# Designing a minibinder against a Finegoldia DUF5067 protein

This site on the DUF5067 domain-containing protein from Finegoldia mixes exposed aromatic rings with acidic and polar groups, many of them on loops. A binder has to cover the rings while giving the polar groups partners that can replace water.

Target sequence: MNKKLALFLLASLMLASCSNKEPKEITAKTDQTESAEISTNSENSGNDKINYFDKENNVVHFRTVNFKINDSKIMKEQYTNENLIKNDYEFENVSADDPVSAQDLVFDQQIEAFQENEKTQIPLDYYQSSDLKNSESGEIKVKKGSKIEGSLYFLLKNNEDYITLKFTGSTGEIGTLKINLK

Starting binder, 67 residues: QYLAKDIRKALERELGPRVAAIINLPQFRGGDPAEILEELREKAQPLPPEERAQAEEIFFRVVEENQ

Co-folded model of the target and the binder:
Amino acid sequence: MNKKLALFLLASLMLASCSNKEPKEITAKTDQTESAEISTNSENSGNDKINYFDKENNVVHFRTVNFKINDSKIMKEQYTNENLIKNDYEFENVSADDPVSAQDLVFDQQIEAFQENEKTQIPLDYYQSSDLKNSESGEIKVKKGSKIEGSLYFLLKNNEDYITLKFTGSTGEIGTLKINLK
Amino acid sequence: QYLAKDIRKALERELGPRVAAIINLPQFRGGDPAEILEELREKAQPLPPEERAQAEEIFFRVVEENQ
Repeated sequence: MNKKLALFLLASLMLASCSNKEPKEITAKTDQTESAEISTNSENSGNDKINYFDKENNVVHFRTVNFKINDSKIMKEQYTNENLIKNDYEFENVSADDPVSAQDLVFDQQIEAFQENEKTQIPLDYYQSSDLKNSESGEIKVKKGSKIEGSLYFLLKNNEDYITLKFTGSTGEIGTLKINLK
Repeated sequence: QYLAKDIRKALERELGPRVAAIINLPQFRGGDPAEILEELREKAQPLPPEERAQAEEIFFRVVEENQ
């Protein structure tokens, strides 16, 4: 077994400060959907923020890649009838010299999913199937400057607790996204 | 290497997507083969004995190939 990929993803530093981007939050049952107003500068000021969760645009800025969540939906796994949370995403290799894949974020615990309530936090299992749309696109290596779309699936442990996606960068936890079941 | 992922793909290829879905193994980094086998055996309980035996044979072959 080879675990060296995790080390490459964890090595970074960052400054936090970005103009508000106001994306539509497309999660189950959020009260806030706003038109995005983007006040970003293409890079005279040095670095854009890394290790930062832009909640308004639902973009996670890791050290070398961006991960944007466009939609999250509950669905049934067709063979077992278990519930899945499907997270549609855009994955961009902003600055990594080697091609990288979205699933590396999951396997390196930079993206984790849980079901939570006031008393418990239960980790959810990452799920793939050749029969699930875009579930294996996370395996595709993406070259620097390129972007792909895909879907991350996690199996639910129960039908009651809300879902938390947790994002971790090289500086530690950078943010969370709560997804209500309905 | 992602042992549970390799096992999932082998199960799907040789026994089909239904068996792979029933035996869904956690796809975590560097998973301990003994823990993965225990979970495979537990999740395979609803399967016919022949499919359970085939799933275990696939597990052991993939583990050996990854060494």

Every structure and binding outcome here is a computed prediction, not a measurement.

At the start, the binder's Y2, K5 and R29 lie against target F107. Binder helix 1 pairs R8 and K9 with target acids, and helix 2 rests on target Y79. Each trial is compared with the parent, the best design so far, which stays in place unless a change is carried forward.

## Trial 1: R8G, E12L, A21K, I22R

Under this variant, predicted interaction with the target is strongly disfavoured. No reliable pose emerges. Glycine cannot keep R8's salt bridges to target E136 and E139, and leucine cannot replace E12's side-chain hydrogen bond to target S130. Two long cations also arrive near target Y79 and T80, so the cause cannot be isolated.

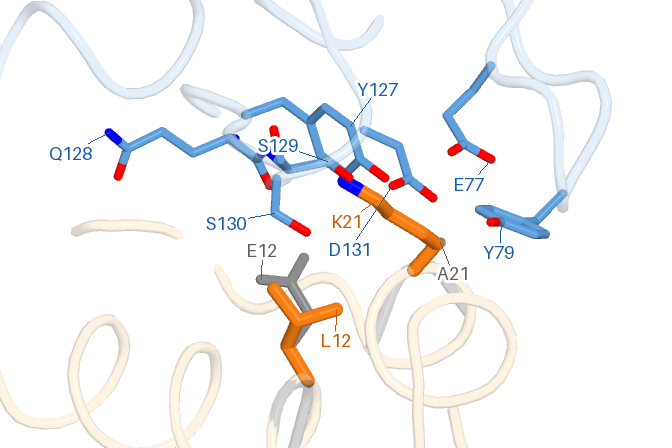
A21K and E12L, overlaid on the parent's pose near target Y79 and S130, with old side chains gray, new ones orange and target residues blue. These views use one predicted model apiece and draw its polar contacts as dashes; the text follows the consensus of the predictions, so the two can differ.

## Trial 2: E12N, Q27A

Introduce E12N and Q27A and the prediction is a decline in binding, again without a dependable pose. Asparagine removes a negative charge near target E136 but alters the group offered to target S130. Alanine trims a loop residue that grazes target F107, Y126 and Q128. Either could be responsible.

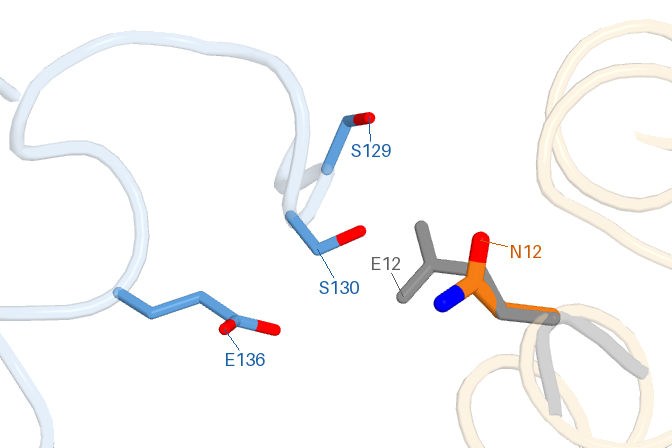
E12N, overlaid on the parent's pose beside target S129, S130 and E136.

## Trial 3: Y2F, A21E

Per the model, Y2F with A21E probably lowers affinity sharply. The pair removes a hydroxyl beside target F107 and puts an acid where alanine meets target Y79. Covering that acid could be costly, but the pose is too uncertain to tell.

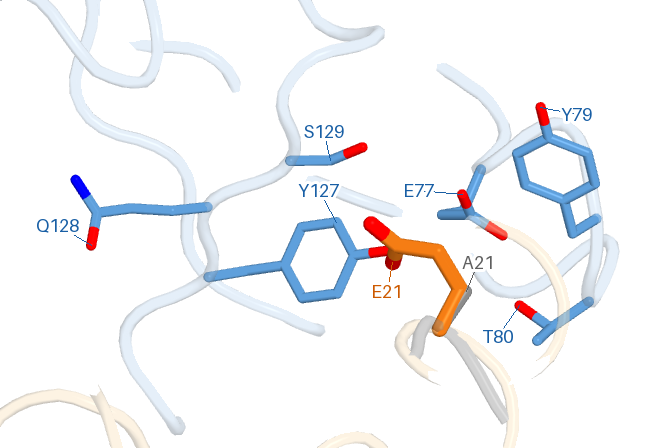
A21E, overlaid on the parent's pose near target E77 and Y79.

## Trial 4: E12D

With E12D, predicted interaction is favoured, and the change is carried forward. The shorter acid in helix 1 keeps the packing and hydrogen bonds at target S130 but no longer sits close to target E136, which probably eases repulsion. As the pose shifts, binder K5 gains a salt bridge to target E139. R8 trades its salt bridges for contacts with target Y127 and the Q128 backbone.

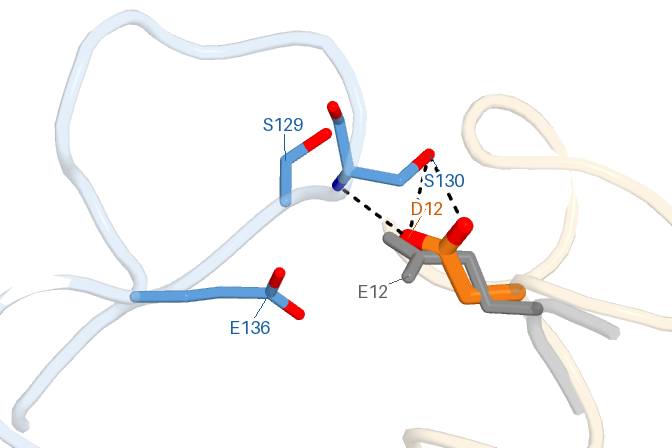
E12D beside target S129, S130 and E136.

## Trial 5: R8H

Introduce R8H and modelled binding hardly shifts. Histidine keeps the hydrogen bond to the target's Q128 backbone and gives up contact with Y127, suggesting that this packing adds little.

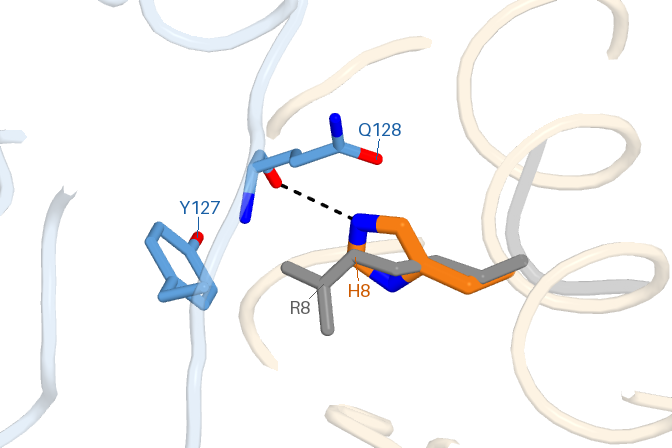
R8H beside target Y127 and Q128.

## Trial 6: F28D

Per the model, F28D probably leaves affinity about the same. The binder's loop phenylalanine rests on target F107. In a shifted pose, aspartate touches target V106, F107 and Y126 but approaches the like-charged D125, so gains and costs may cancel.

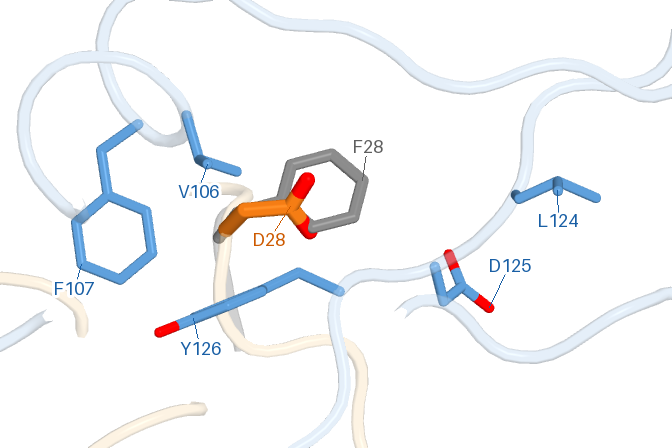
F28D among target V106, F107, D125 and Y126.

## Trial 7: Y2W, K5R, R8A, A21Y

These four changes strongly disfavour the predicted interaction. The pose moves, W2 leaves target F107 for L9, and A8 has no stable contact. R5 adds hydrogen bonds to target Q103 and Q128, while Y21 spreads from target Y79 onto E77, Y127, S129 and L132. The large ring may displace helix 2, though nothing isolates it. Extra contacts need not mean a better fit.

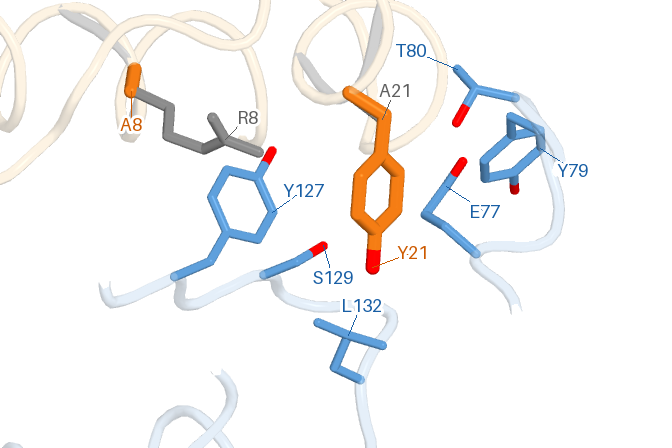
A21Y and R8A near target Y79 and Y127, with the parent overlaid on the new pose.

## Trial 8: R8V, I22Y

Introduce R8V and I22Y and expected binding stays about level. Valine drops the contacts with target Y127 and Q128, while tyrosine turns a glancing touch on target T80 into packing. Binder N24 and P26 also settle against target L155 and D125, perhaps compensating.

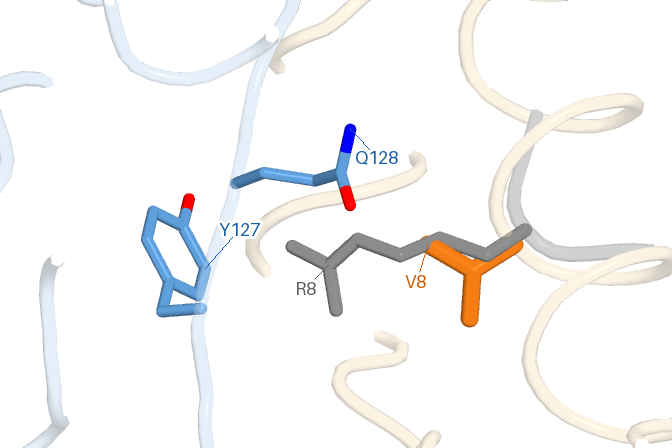
R8V beside target Y127 and Q128.

## Trial 9: Y2W, K5L, R18H, I22L

Per the model, this set probably makes little difference to affinity. W2 stays on target F107 this time. L5 gives up the salt bridge to target E139 but lies against F107 and Y126, so position 5 appears not to require a charge. H18 keeps contact with target Y79, and L22 still only brushes T80.

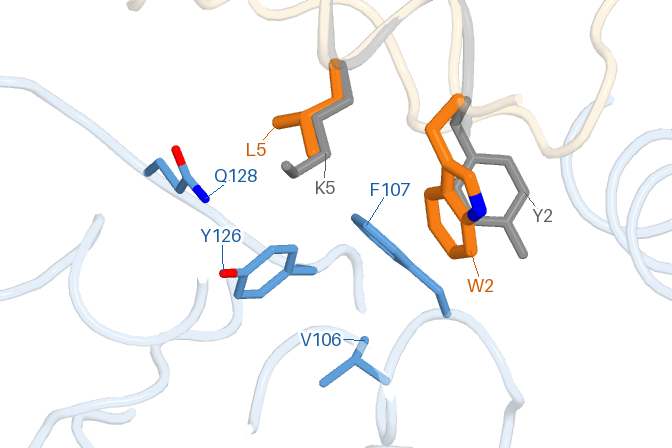
K5L and Y2W near target F107 and Y126, with the parent overlaid on the new pose.

## Trial 10: K5Y, Q27V, F28Y, I58V

Under this variant, predicted interaction is favoured, and all four changes are carried forward. Y5 keeps contact with target F107 and replaces lysine's salt bridge with hydrogen bonds to target Q103 and E139. A ring with a polar tip plausibly suits this mixed patch. V27 packs against target F107 and Y126, which glutamine only grazed. Y28 leaves F107 and just brushes target D125, while V58 is off the interface. The credit cannot be divided among them.

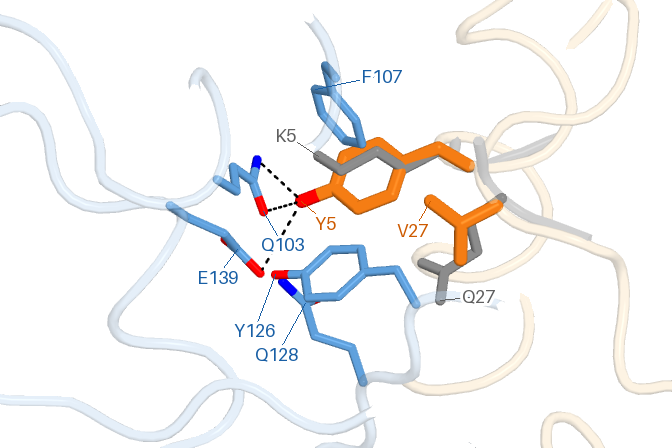
K5Y and Q27V near target Q103, F107, Y126 and E139, with the parent overlaid on the new pose.

## Trial 11: P17Y

Introduce P17Y and the prediction is a steep decline in binding. Tyrosine touches target Y79 and D131 just as proline does, but the pose shifts. Binder D12 loses its packing against target S130 and moves close to E136. Compact, rigid proline probably helps seat helix 2 and the neighbouring acid.

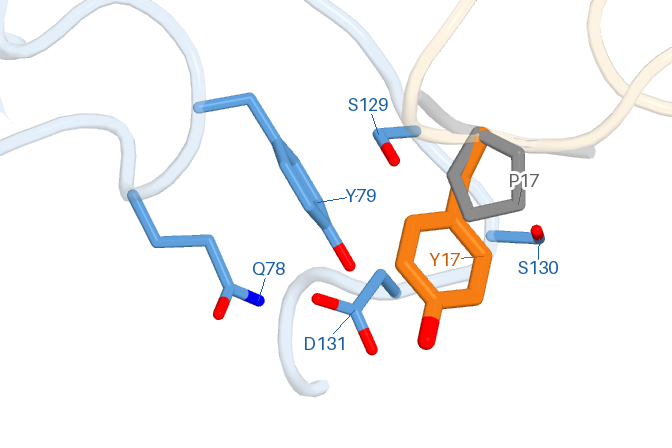
P17Y near target Y79, S130 and D131.

## Trial 12: K9H

Per the model, K9H probably lowers affinity. Lysine bridges target E136 and E139 and hydrogen-bonds to Q128, whereas the shorter, mostly neutral histidine keeps only a hydrogen bond to E139. Binder R13 takes up both salt bridges in a shifted pose, apparently without making up the loss.

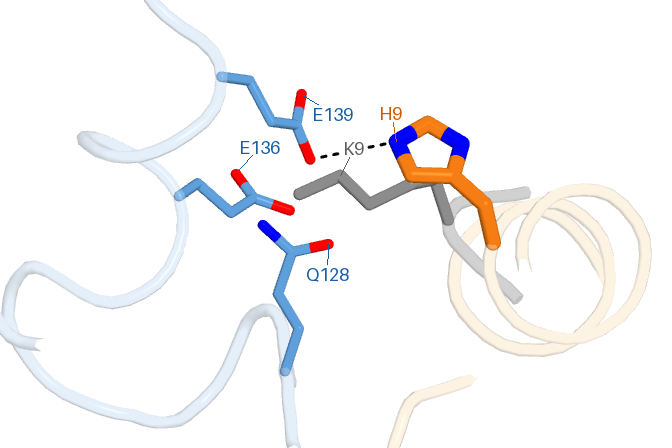
K9H beside target Q128, E136 and E139.

## Trial 13: R18V, I22S

With R18V and I22S, predicted interaction is strongly disfavoured. The contacts do not explain this, since V18 still meets target Y79 and S22 still grazes T80. Both residues favour helices less than those they replace, so helix 2 may suffer.

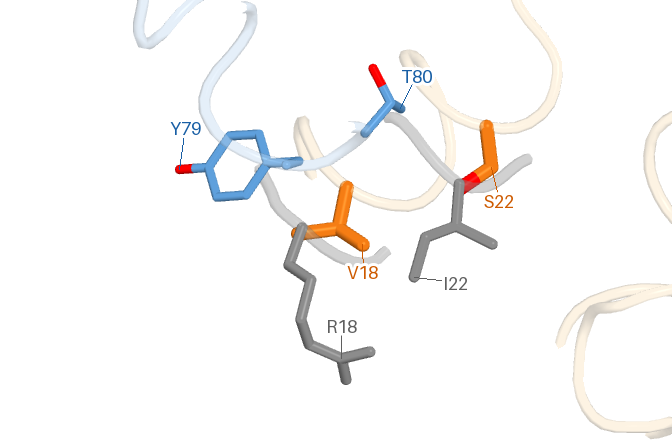
R18V and I22S beside target Y79 and T80.

## Trial 14: D6E, R8A, N24R, N66A

Introduce these changes and modelled binding is essentially unchanged. R24 turns a faint loop contact into a salt bridge with target E82. Against that, A8 loses target Y127 and Q128, A66 loses target L5, and binder Y5 loses its hydrogen bond to target E139. E6 stays off the interface.

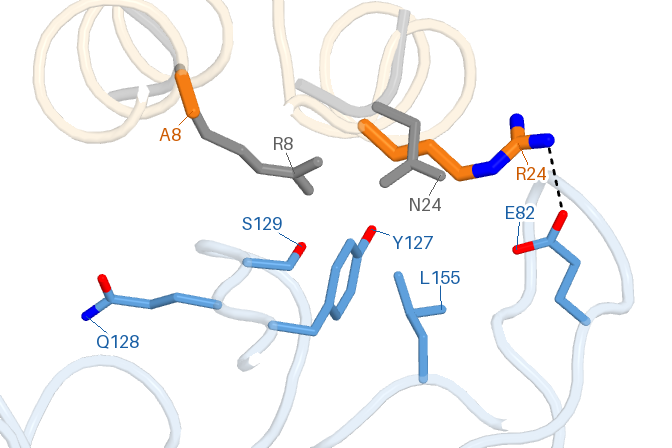
N24R and R8A near target E82, Y127 and Q128.

## Trial 15: N24H, E64R

Per the model, N24H with E64R probably boosts affinity, and both are carried forward. Where asparagine skims the surface, histidine's ring packs against target D125, Y127 and L155. Binder Y5 also gains packing and a hydrogen bond at target Q128. H24 is the more direct explanation, but R64, though it makes no stable contact, could help by making the binder more positive toward an acidic site.

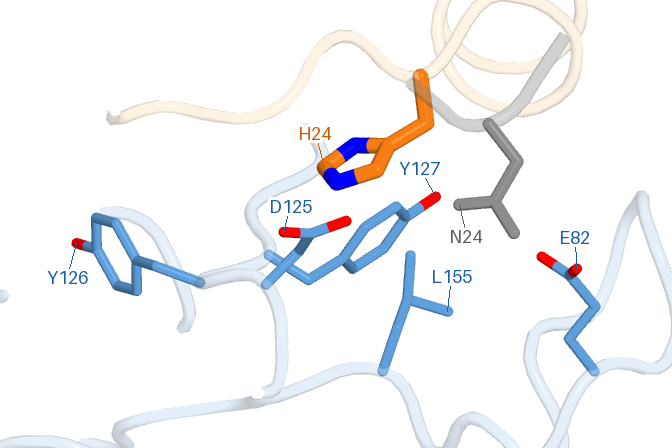
N24H among target D125, Y127 and L155.

## Trial 16: Y5T, K9L, D12T, P17N

Under this variant, predicted interaction is strongly disfavoured. T5, L9 and T12 only graze target F107, E139 and S130 respectively, losing the hydrogen bonds and salt bridges these helix 1 positions supplied. N17 adds hydrogen bonds to target S130 and D131, which appear insufficient to compensate.

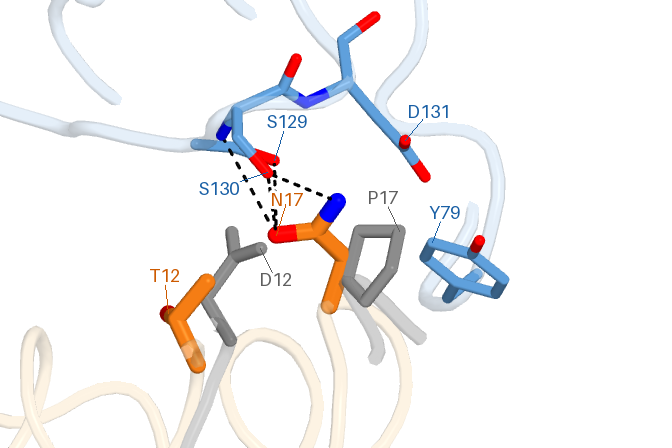
P17N and D12T near target Y79, S130 and D131.

## What this target wants

The best design comes from trial 15 and carries K5Y, E12D, N24H, Q27V, F28Y, I58V and E64R. It has a confidently modelled interface and is predicted to bind far better than the start.

Final sequence: QYLAYDIRKALDRELGPRVAAIIHLPVYRGGDPAEILEELREKAQPLPPEERAQAEEVFFRVVRENQ

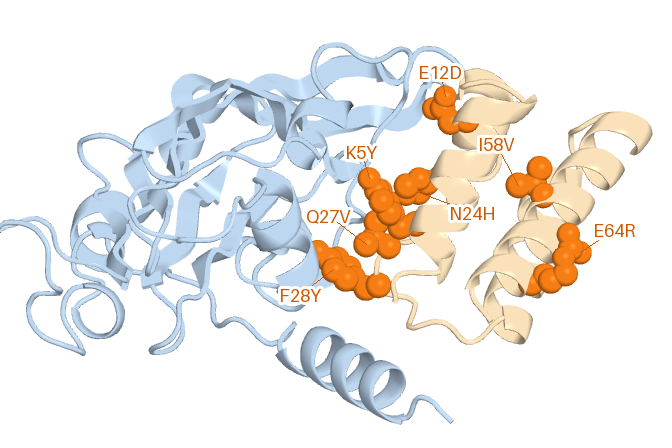
The final complex, with the target pale blue, the binder pale orange and side chains that differ from the start as orange spheres.

The predictions favour a helix 1 with tyrosine at 5 to cover target F107 and reach Q103, Q128 and E139, lysine at 9 to pair with E136 and E139, and aspartate at 12 to hold S130 while staying clear of E136. Single changes support the choices at 9 and 12.

Around target Y79, they favour proline at 17 and a small residue at 21, although larger residues at 21 appear only alongside other changes. In the binder's loops, the favoured design has an aromatic at 2 and valine at 27 against target F107, with histidine at 24 against Y127 and L155. Positions 8 and 28 look tolerant.

The predictions argue against replacing P17 with a bulky ring, removing the charge at 9, bringing an acid close to target E136, or combining valine at 18 with serine at 22.